# Designing a nanobody against a Virgibacillus DUF1811 family protein

Target, a DUF1811 family protein from Virgibacillus: MAHPYKRYSIEQLQAEEELLREKLQKAEALGQRNYIAVHRRKIEIVRSYMLDASAFRPGDMRELKEDHEHYFKIDEVSGVVAWGHRIHKGNHETSGEREAVLLDLLGEKSK

Starting nanobody binder, numbered sequentially along the chain: QVQLVESGGGLVQAGGSLRLSCAASGFTFDIVSMAWYRQAPGKEREWVAAIEVFTGSTRYADSVKGRFTISRDNAKNTVYLQMNSLKPEDTAVYYCNVLELIDRGRVRPYWGQGTQVTVSA

All structures and binding outcomes here are a model's predictions, not laboratory measurements.

## 1. Variant V107F

Q: What happens when V107F puts an aromatic ring into the binder's CDR3 loop?

A: The variant underperforms in silico, so the starting design remains the running best. Binder V107 pairs its backbone with target A100 and rests against A100 and V101. With phenylalanine, the model cannot place the binder reliably, perhaps because the ring is too bulky for this close pairing.

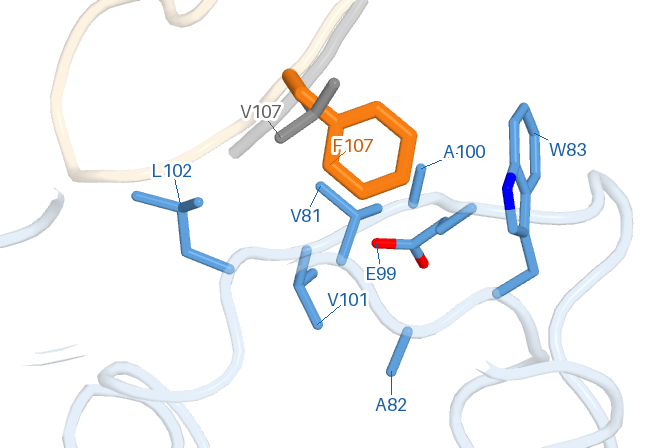
V107F overlaid on the earlier pose, with the old side chain gray, the new one orange and target residues, including A100 and V101, blue. Dashes in these pictures mark polar contacts in a single prediction; only those that persist from model to model count as bonds in the text.

## 2. Variant F29N

Q: How does the binder fare when F29N swaps a CDR1 ring for a small amide?

A: The modelled interaction gets much stronger, and this variant becomes the running best. Both side chains lie against target R41, but a polar amide plausibly suits that charged neighbour better. Elsewhere, binder D30 gains a salt bridge to target K42, while binder V32 and F54 now meet target L102 and V46, respectively.

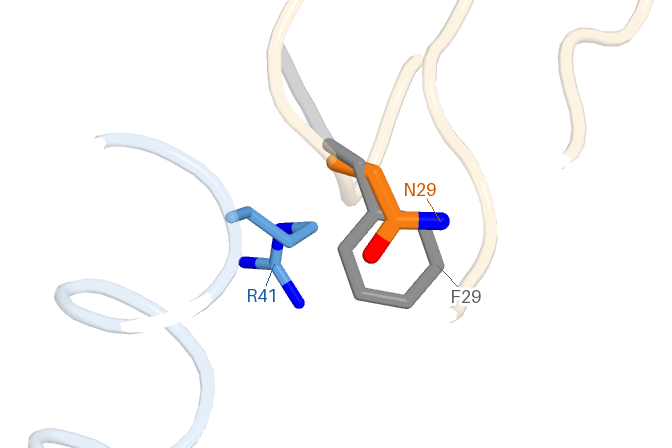
F29N beside target R41.

## 3. Variant R106I

Q: R106I removes a positive charge from CDR3. What follows?

A: The mutation is predicted to be helpful and joins F29N in the running best. Binder R106 sits near target R86, which is also positive. Isoleucine only grazes target R86, E99, A100, V101 and L105, so the benefit probably comes from relieving repulsion more than from new packing.

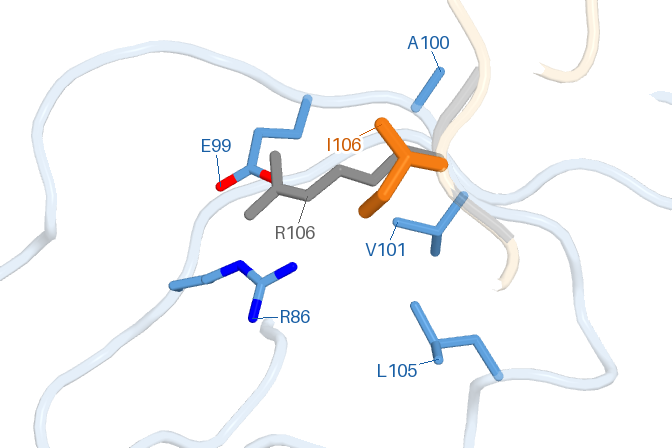
R106I near target R86, E99, A100, V101 and L105.

## 4. Variant V32A with L101T

Q: What comes of shrinking two binder side chains, with V32A in CDR1 and L101T in CDR3?

A: This variant is far less likely to bind, by the model, and is dropped. In the running best, binder V32 touches target L102, and binder L101 nestles against target R41, I45 and L102. Neither replacement holds a steady contact, and the binder docks differently. Lost hydrophobic packing is a likely cause, though neither mutation can be blamed alone.

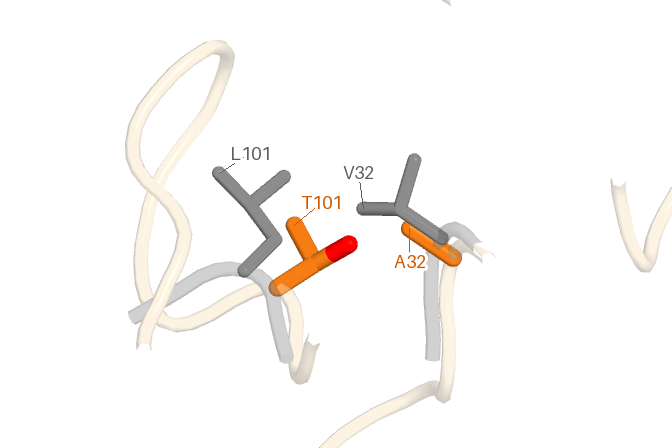
V32A and L101T, with the earlier binder overlaid on the variant's pose.

## 5. Variant R104Y

Q: What is the effect of R104Y, which exchanges a CDR3 arginine for a neutral aromatic residue?

A: It is predicted to be very harmful and is not kept. Binder R104 lies near the like charge of target R40 but also forms a salt bridge with target E66. Tyrosine leaves the binder without a dependable placement, suggesting that the bridge matters more than the repulsion.

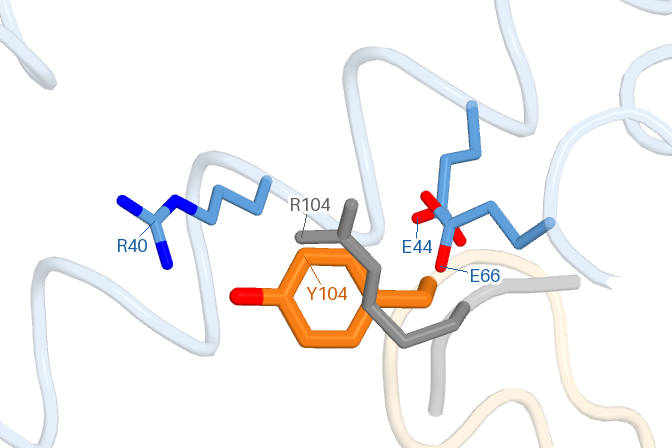
R104Y overlaid on the earlier pose, near target R40, E44 and E66.

## 6. Variant I106L

Q: Does it matter if I106L moves the branch point of a CDR3 side chain?

A: The modelled interaction gets weaker, so I106 stays. Both isomers merely brush target R86, E99, A100, V101 and L105, and binder R104 even gains packing against target E66. The contacts do not explain the decline.

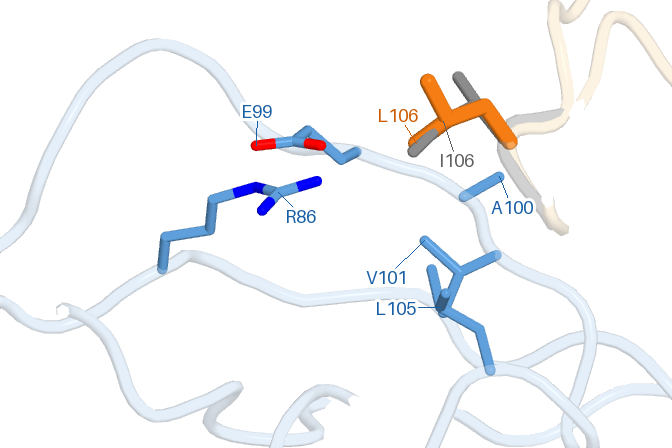
I106L near target R86, E99, A100, V101 and L105.

## 7. Variant N29E with V32Y

Q: N29E adds a negative charge to CDR1, and V32Y adds a ring. How does the pair perform?

A: It underperforms by a wide margin in silico and is set aside. In the running best, binder N29 lies against target R41 and hydrogen-bonds to it, while binder V32 meets target L102. The variant yields no trustworthy complex. Tyrosine may crowd the hydrophobic patch, but its effect cannot be separated from that of glutamate.

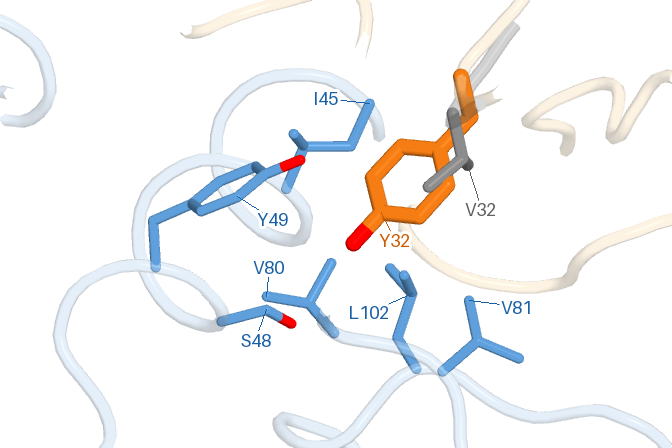
V32Y overlaid on the earlier pose, near target I45, Y49, V81 and L102.

## 8. Variant S57A with R104G

Q: What happens with S57A in CDR2 together with R104G in CDR3?

A: Predicted binding weakens sharply, and neither mutation is kept. Binder S57 has no lasting target contact, whereas glycine at 104 removes the side chain that bridges to target E66. The binder's position becomes uncertain. As with R104Y, the lost salt bridge is a plausible cause, although S57A or a floppier loop could contribute.

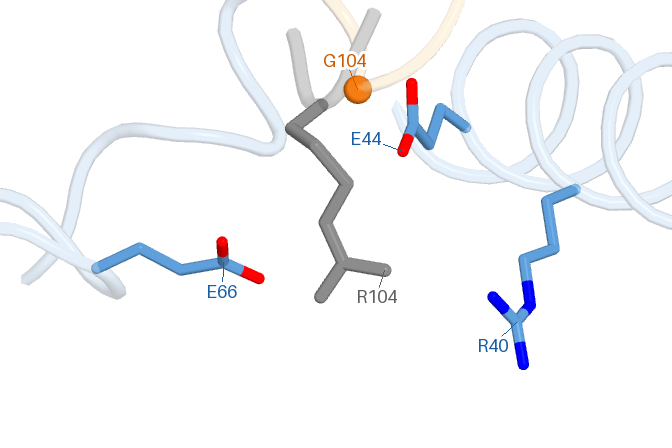
R104G overlaid on the earlier pose, near target R40, E44 and E66.

## 9. Variant N29F

Q: With binder I106 in place, what does N29F do by restoring the original CDR1 residue?

A: The model makes binding far less likely, so N29 stays. Phenylalanine cannot reproduce the amide's hydrogen bond to target R41, and no convincing docking emerges. This agrees with variant 2: asparagine is favored over phenylalanine with either arginine or isoleucine at binder position 106.

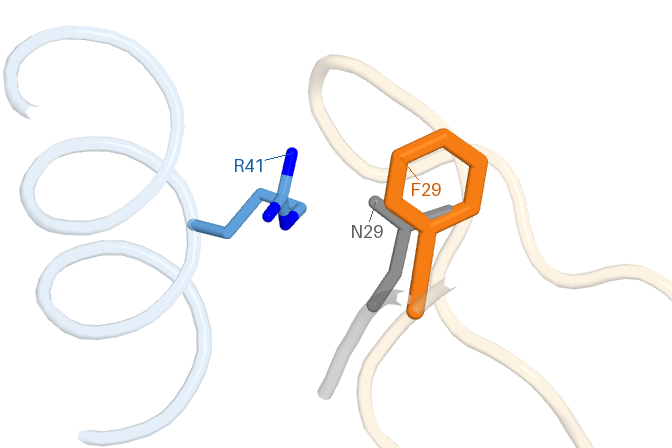
N29F beside target R41.

## 10. Variant P109I

Q: How does the binder respond when P109I replaces a proline late in CDR3?

A: The modelled interaction gets much weaker, and P109 is retained. Proline rests on target W83. Isoleucine keeps that contact and adds target E99 and A100, while binder W111 also reaches W83. However, binder N29 loses its hold on target R41, and binder D30 leaves target I45. Proline's rigidity may help both loops engage at once, which extra local contacts do not make up for.

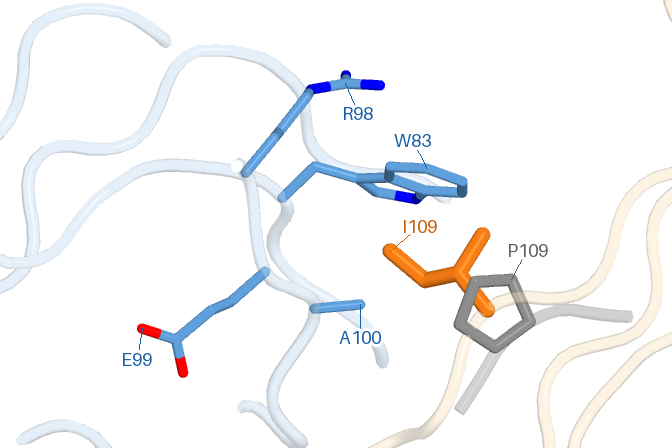
P109I near target W83, E99 and A100.

## 11. Variant G105S

Q: G105S gives a CDR3 glycine a small side chain. What is the result?

A: The mutation is predicted to be strongly harmful and is discarded. The backbone of binder G105 hydrogen-bonds to target E44 and to the backbone of target L102. With serine, the model finds no reliable arrangement. These bonds may need a close approach or a backbone shape that favors glycine.

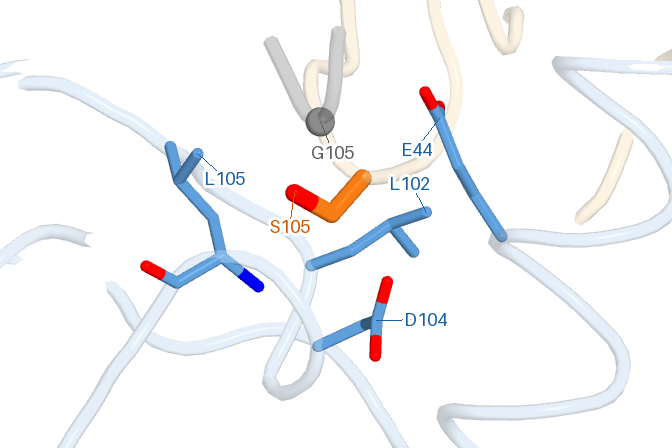
G105S overlaid on the earlier pose, near target E44 and L102.

## 12. Variant L99I

Q: What does the isomer swap L99I do near the start of CDR3?

A: The variant greatly underperforms the running best in silico, so L99 remains. Leucine fits against target V81 and W83, whereas isoleucine leaves the binding mode unresolved. Branching nearer the backbone may fit this surface poorly, despite similar hydrophobicity.

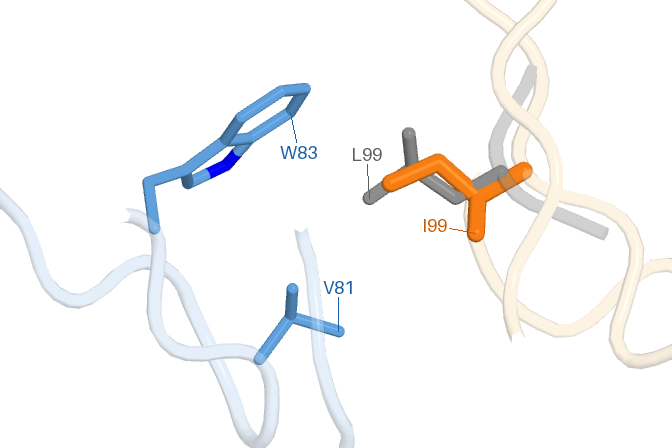
L99I overlaid on the earlier pose, beside target V81 and W83.

## 13. Variant V32I

Q: V32I adds one carbon to a CDR1 side chain. How does it compare?

A: It is predicted to be harmless but brings no clear gain, and the running best keeps V32. Isoleucine preserves the contact with target L102 and also reaches target V81. The site appears to have room for a slightly larger aliphatic residue.

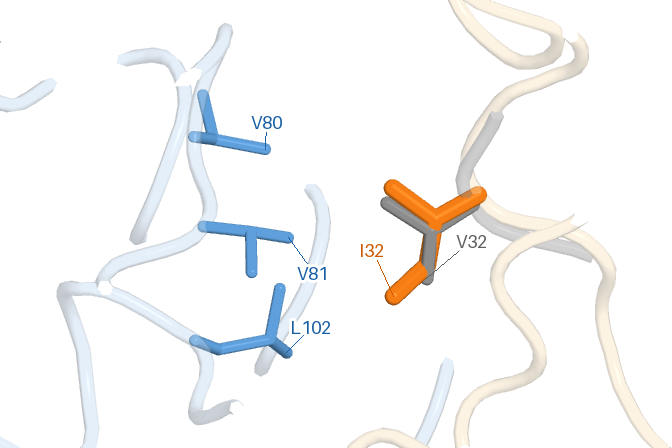
V32I near target V80, V81 and L102.

## 14. Variant G105P with P109V

Q: What follows when G105P and P109V together relocate the proline in CDR3?

A: The binder is much less likely to bind, by the model, and both mutations are dropped. They alter binder G105, which bonds to target E44 and L102, and binder P109, which leans on target W83. No dependable complex results. Proline restricts the backbone and lacks an amide hydrogen, so it may disrupt the bonds at 105, but both positions are already sensitive to single mutations.

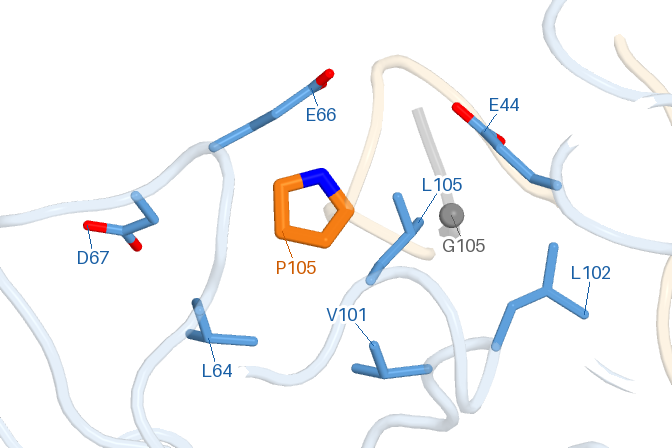
G105P near target E44, E66, V101 and L102.

## 15. Variant I102L

Q: How does I102L, in the middle of the binder's CDR3, affect the prediction?

A: The modelled interaction weakens, so I102 is kept. Isoleucine only skims target R41, and leucine skims R41 and E44. Binder D103 gains a salt bridge to target R41, and binder V32 reaches target I45. Meanwhile, binder D30 loses its bridge to R41 and its contact with I45, and binder N29 no longer rests on R41. This rearrangement seems to cost CDR1 more than it returns.

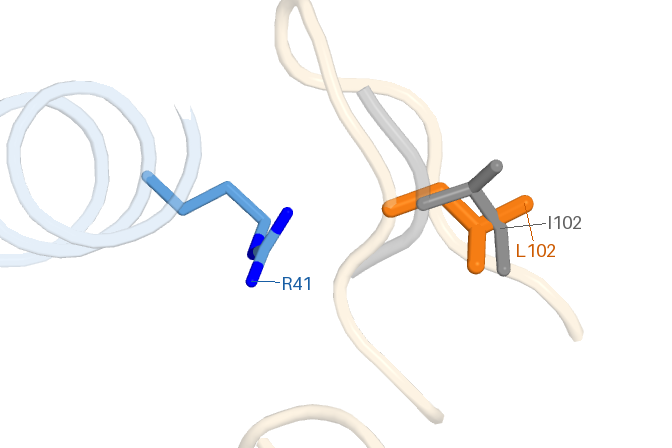
I102L beside target R41.

## 16. Variant F54Y

Q: F54Y adds a hydroxyl to a CDR2 ring. What is the outcome?

A: The variant underperforms in silico and is not carried forward. Binder F54 sits among target Y8, E16, I45, V46 and Y49. Tyrosine keeps most of this packing and hydrogen-bonds to E16, while binder R104 gains packing on target E66. The new bond may not repay the cost of burying a hydroxyl in a largely hydrophobic pocket.

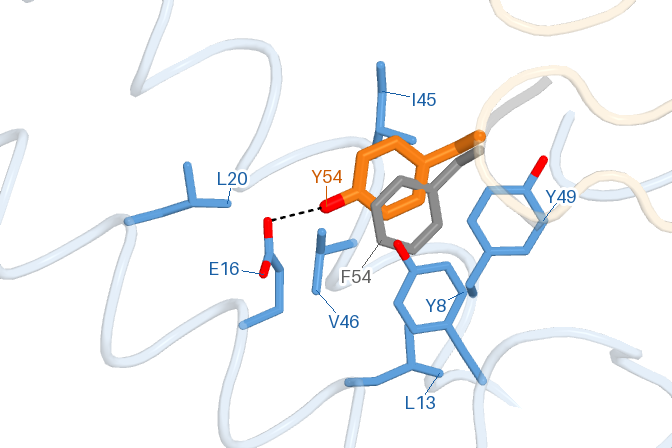
F54Y among target Y8, E16, I45, V46 and Y49.

## 17. Variant V32L with T55Q

Q: What comes of lengthening two side chains, with V32L in CDR1 and T55Q in CDR2?

A: The pair outperforms the running best in silico and is adopted. Binder L32 keeps target L102 and adds I45. Binder Q55 retains threonine's contacts with target Y8 and Y49, reaches K6, and hydrogen-bonds through its side chain to the backbone of R7 and Y8. The backbones of binder V53, F54 and Q55 also bond to target R7. Both fuller packing and this polar network could help, and their shares are not isolated.

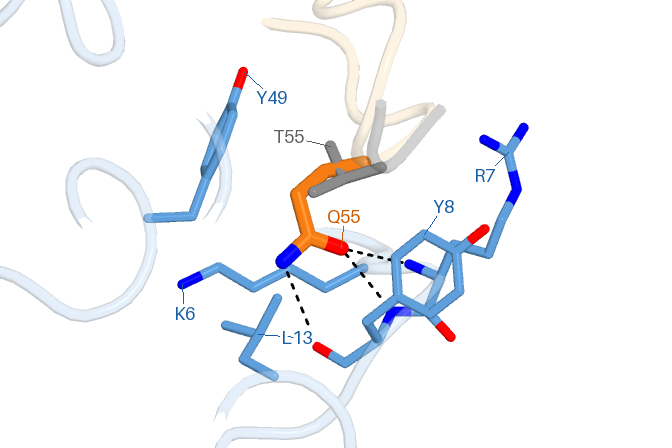
T55Q near target K6, R7, Y8 and Y49.

## The overall best design

The best design carries F29N, V32L, T55Q and R106I. By the model, it is far more likely to bind than the starting nanobody, and its interface is predicted with confidence.

Final sequence: QVQLVESGGGLVQAGGSLRLSCAASGFTNDILSMAWYRQAPGKEREWVAAIEVFQGSTRYADSVKGRFTISRDNAKNTVYLQMNSLKPEDTAVYYCNVLELIDRGIVRPYWGQGTQVTVSA

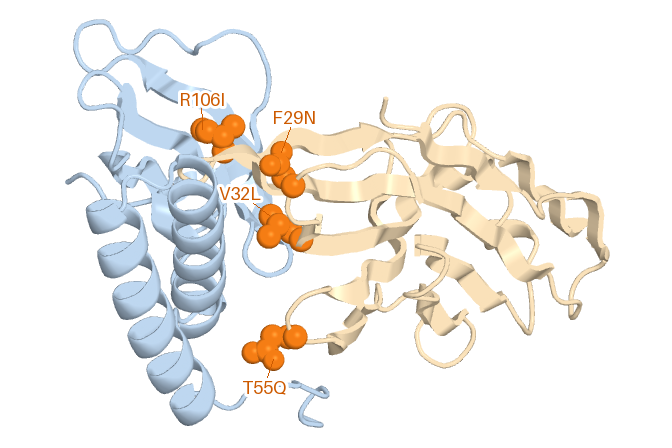
The whole final complex, with the target pale blue, the binder pale orange and side chains that differ from the start as orange spheres.

## What this target wants from a binder

In CDR1, the predictions favor polar partners for target R41 and K42, supplied by binder N29 and D30. Binder position 32 suits a medium aliphatic side chain against target L102. In CDR2, they favor phenylalanine at 54 in the pocket around target I45, V46 and Y49. Binder Q55, tested only alongside L32, adds hydrogen bonds to the target loop at R7 and Y8.

In CDR3, the predictions favor binder L99 and P109 on target W83, binder R104 opposite target E66, and binder G105 and V107 pairing backbones with target L102 and A100. Binder L101 appears to supply useful hydrophobic packing, and neutral isoleucine is preferred at 106, near target R86.

The predictions argue against phenylalanine at binder positions 29 and 107, a hydroxyl on the ring at 54, a side chain at 105, losing the charge at 104, and shrinking 32 and 101 together. Even swaps between leucine and isoleucine are predicted to be harmful at 99, 102 and 106, so shape appears to matter as well as hydrophobicity.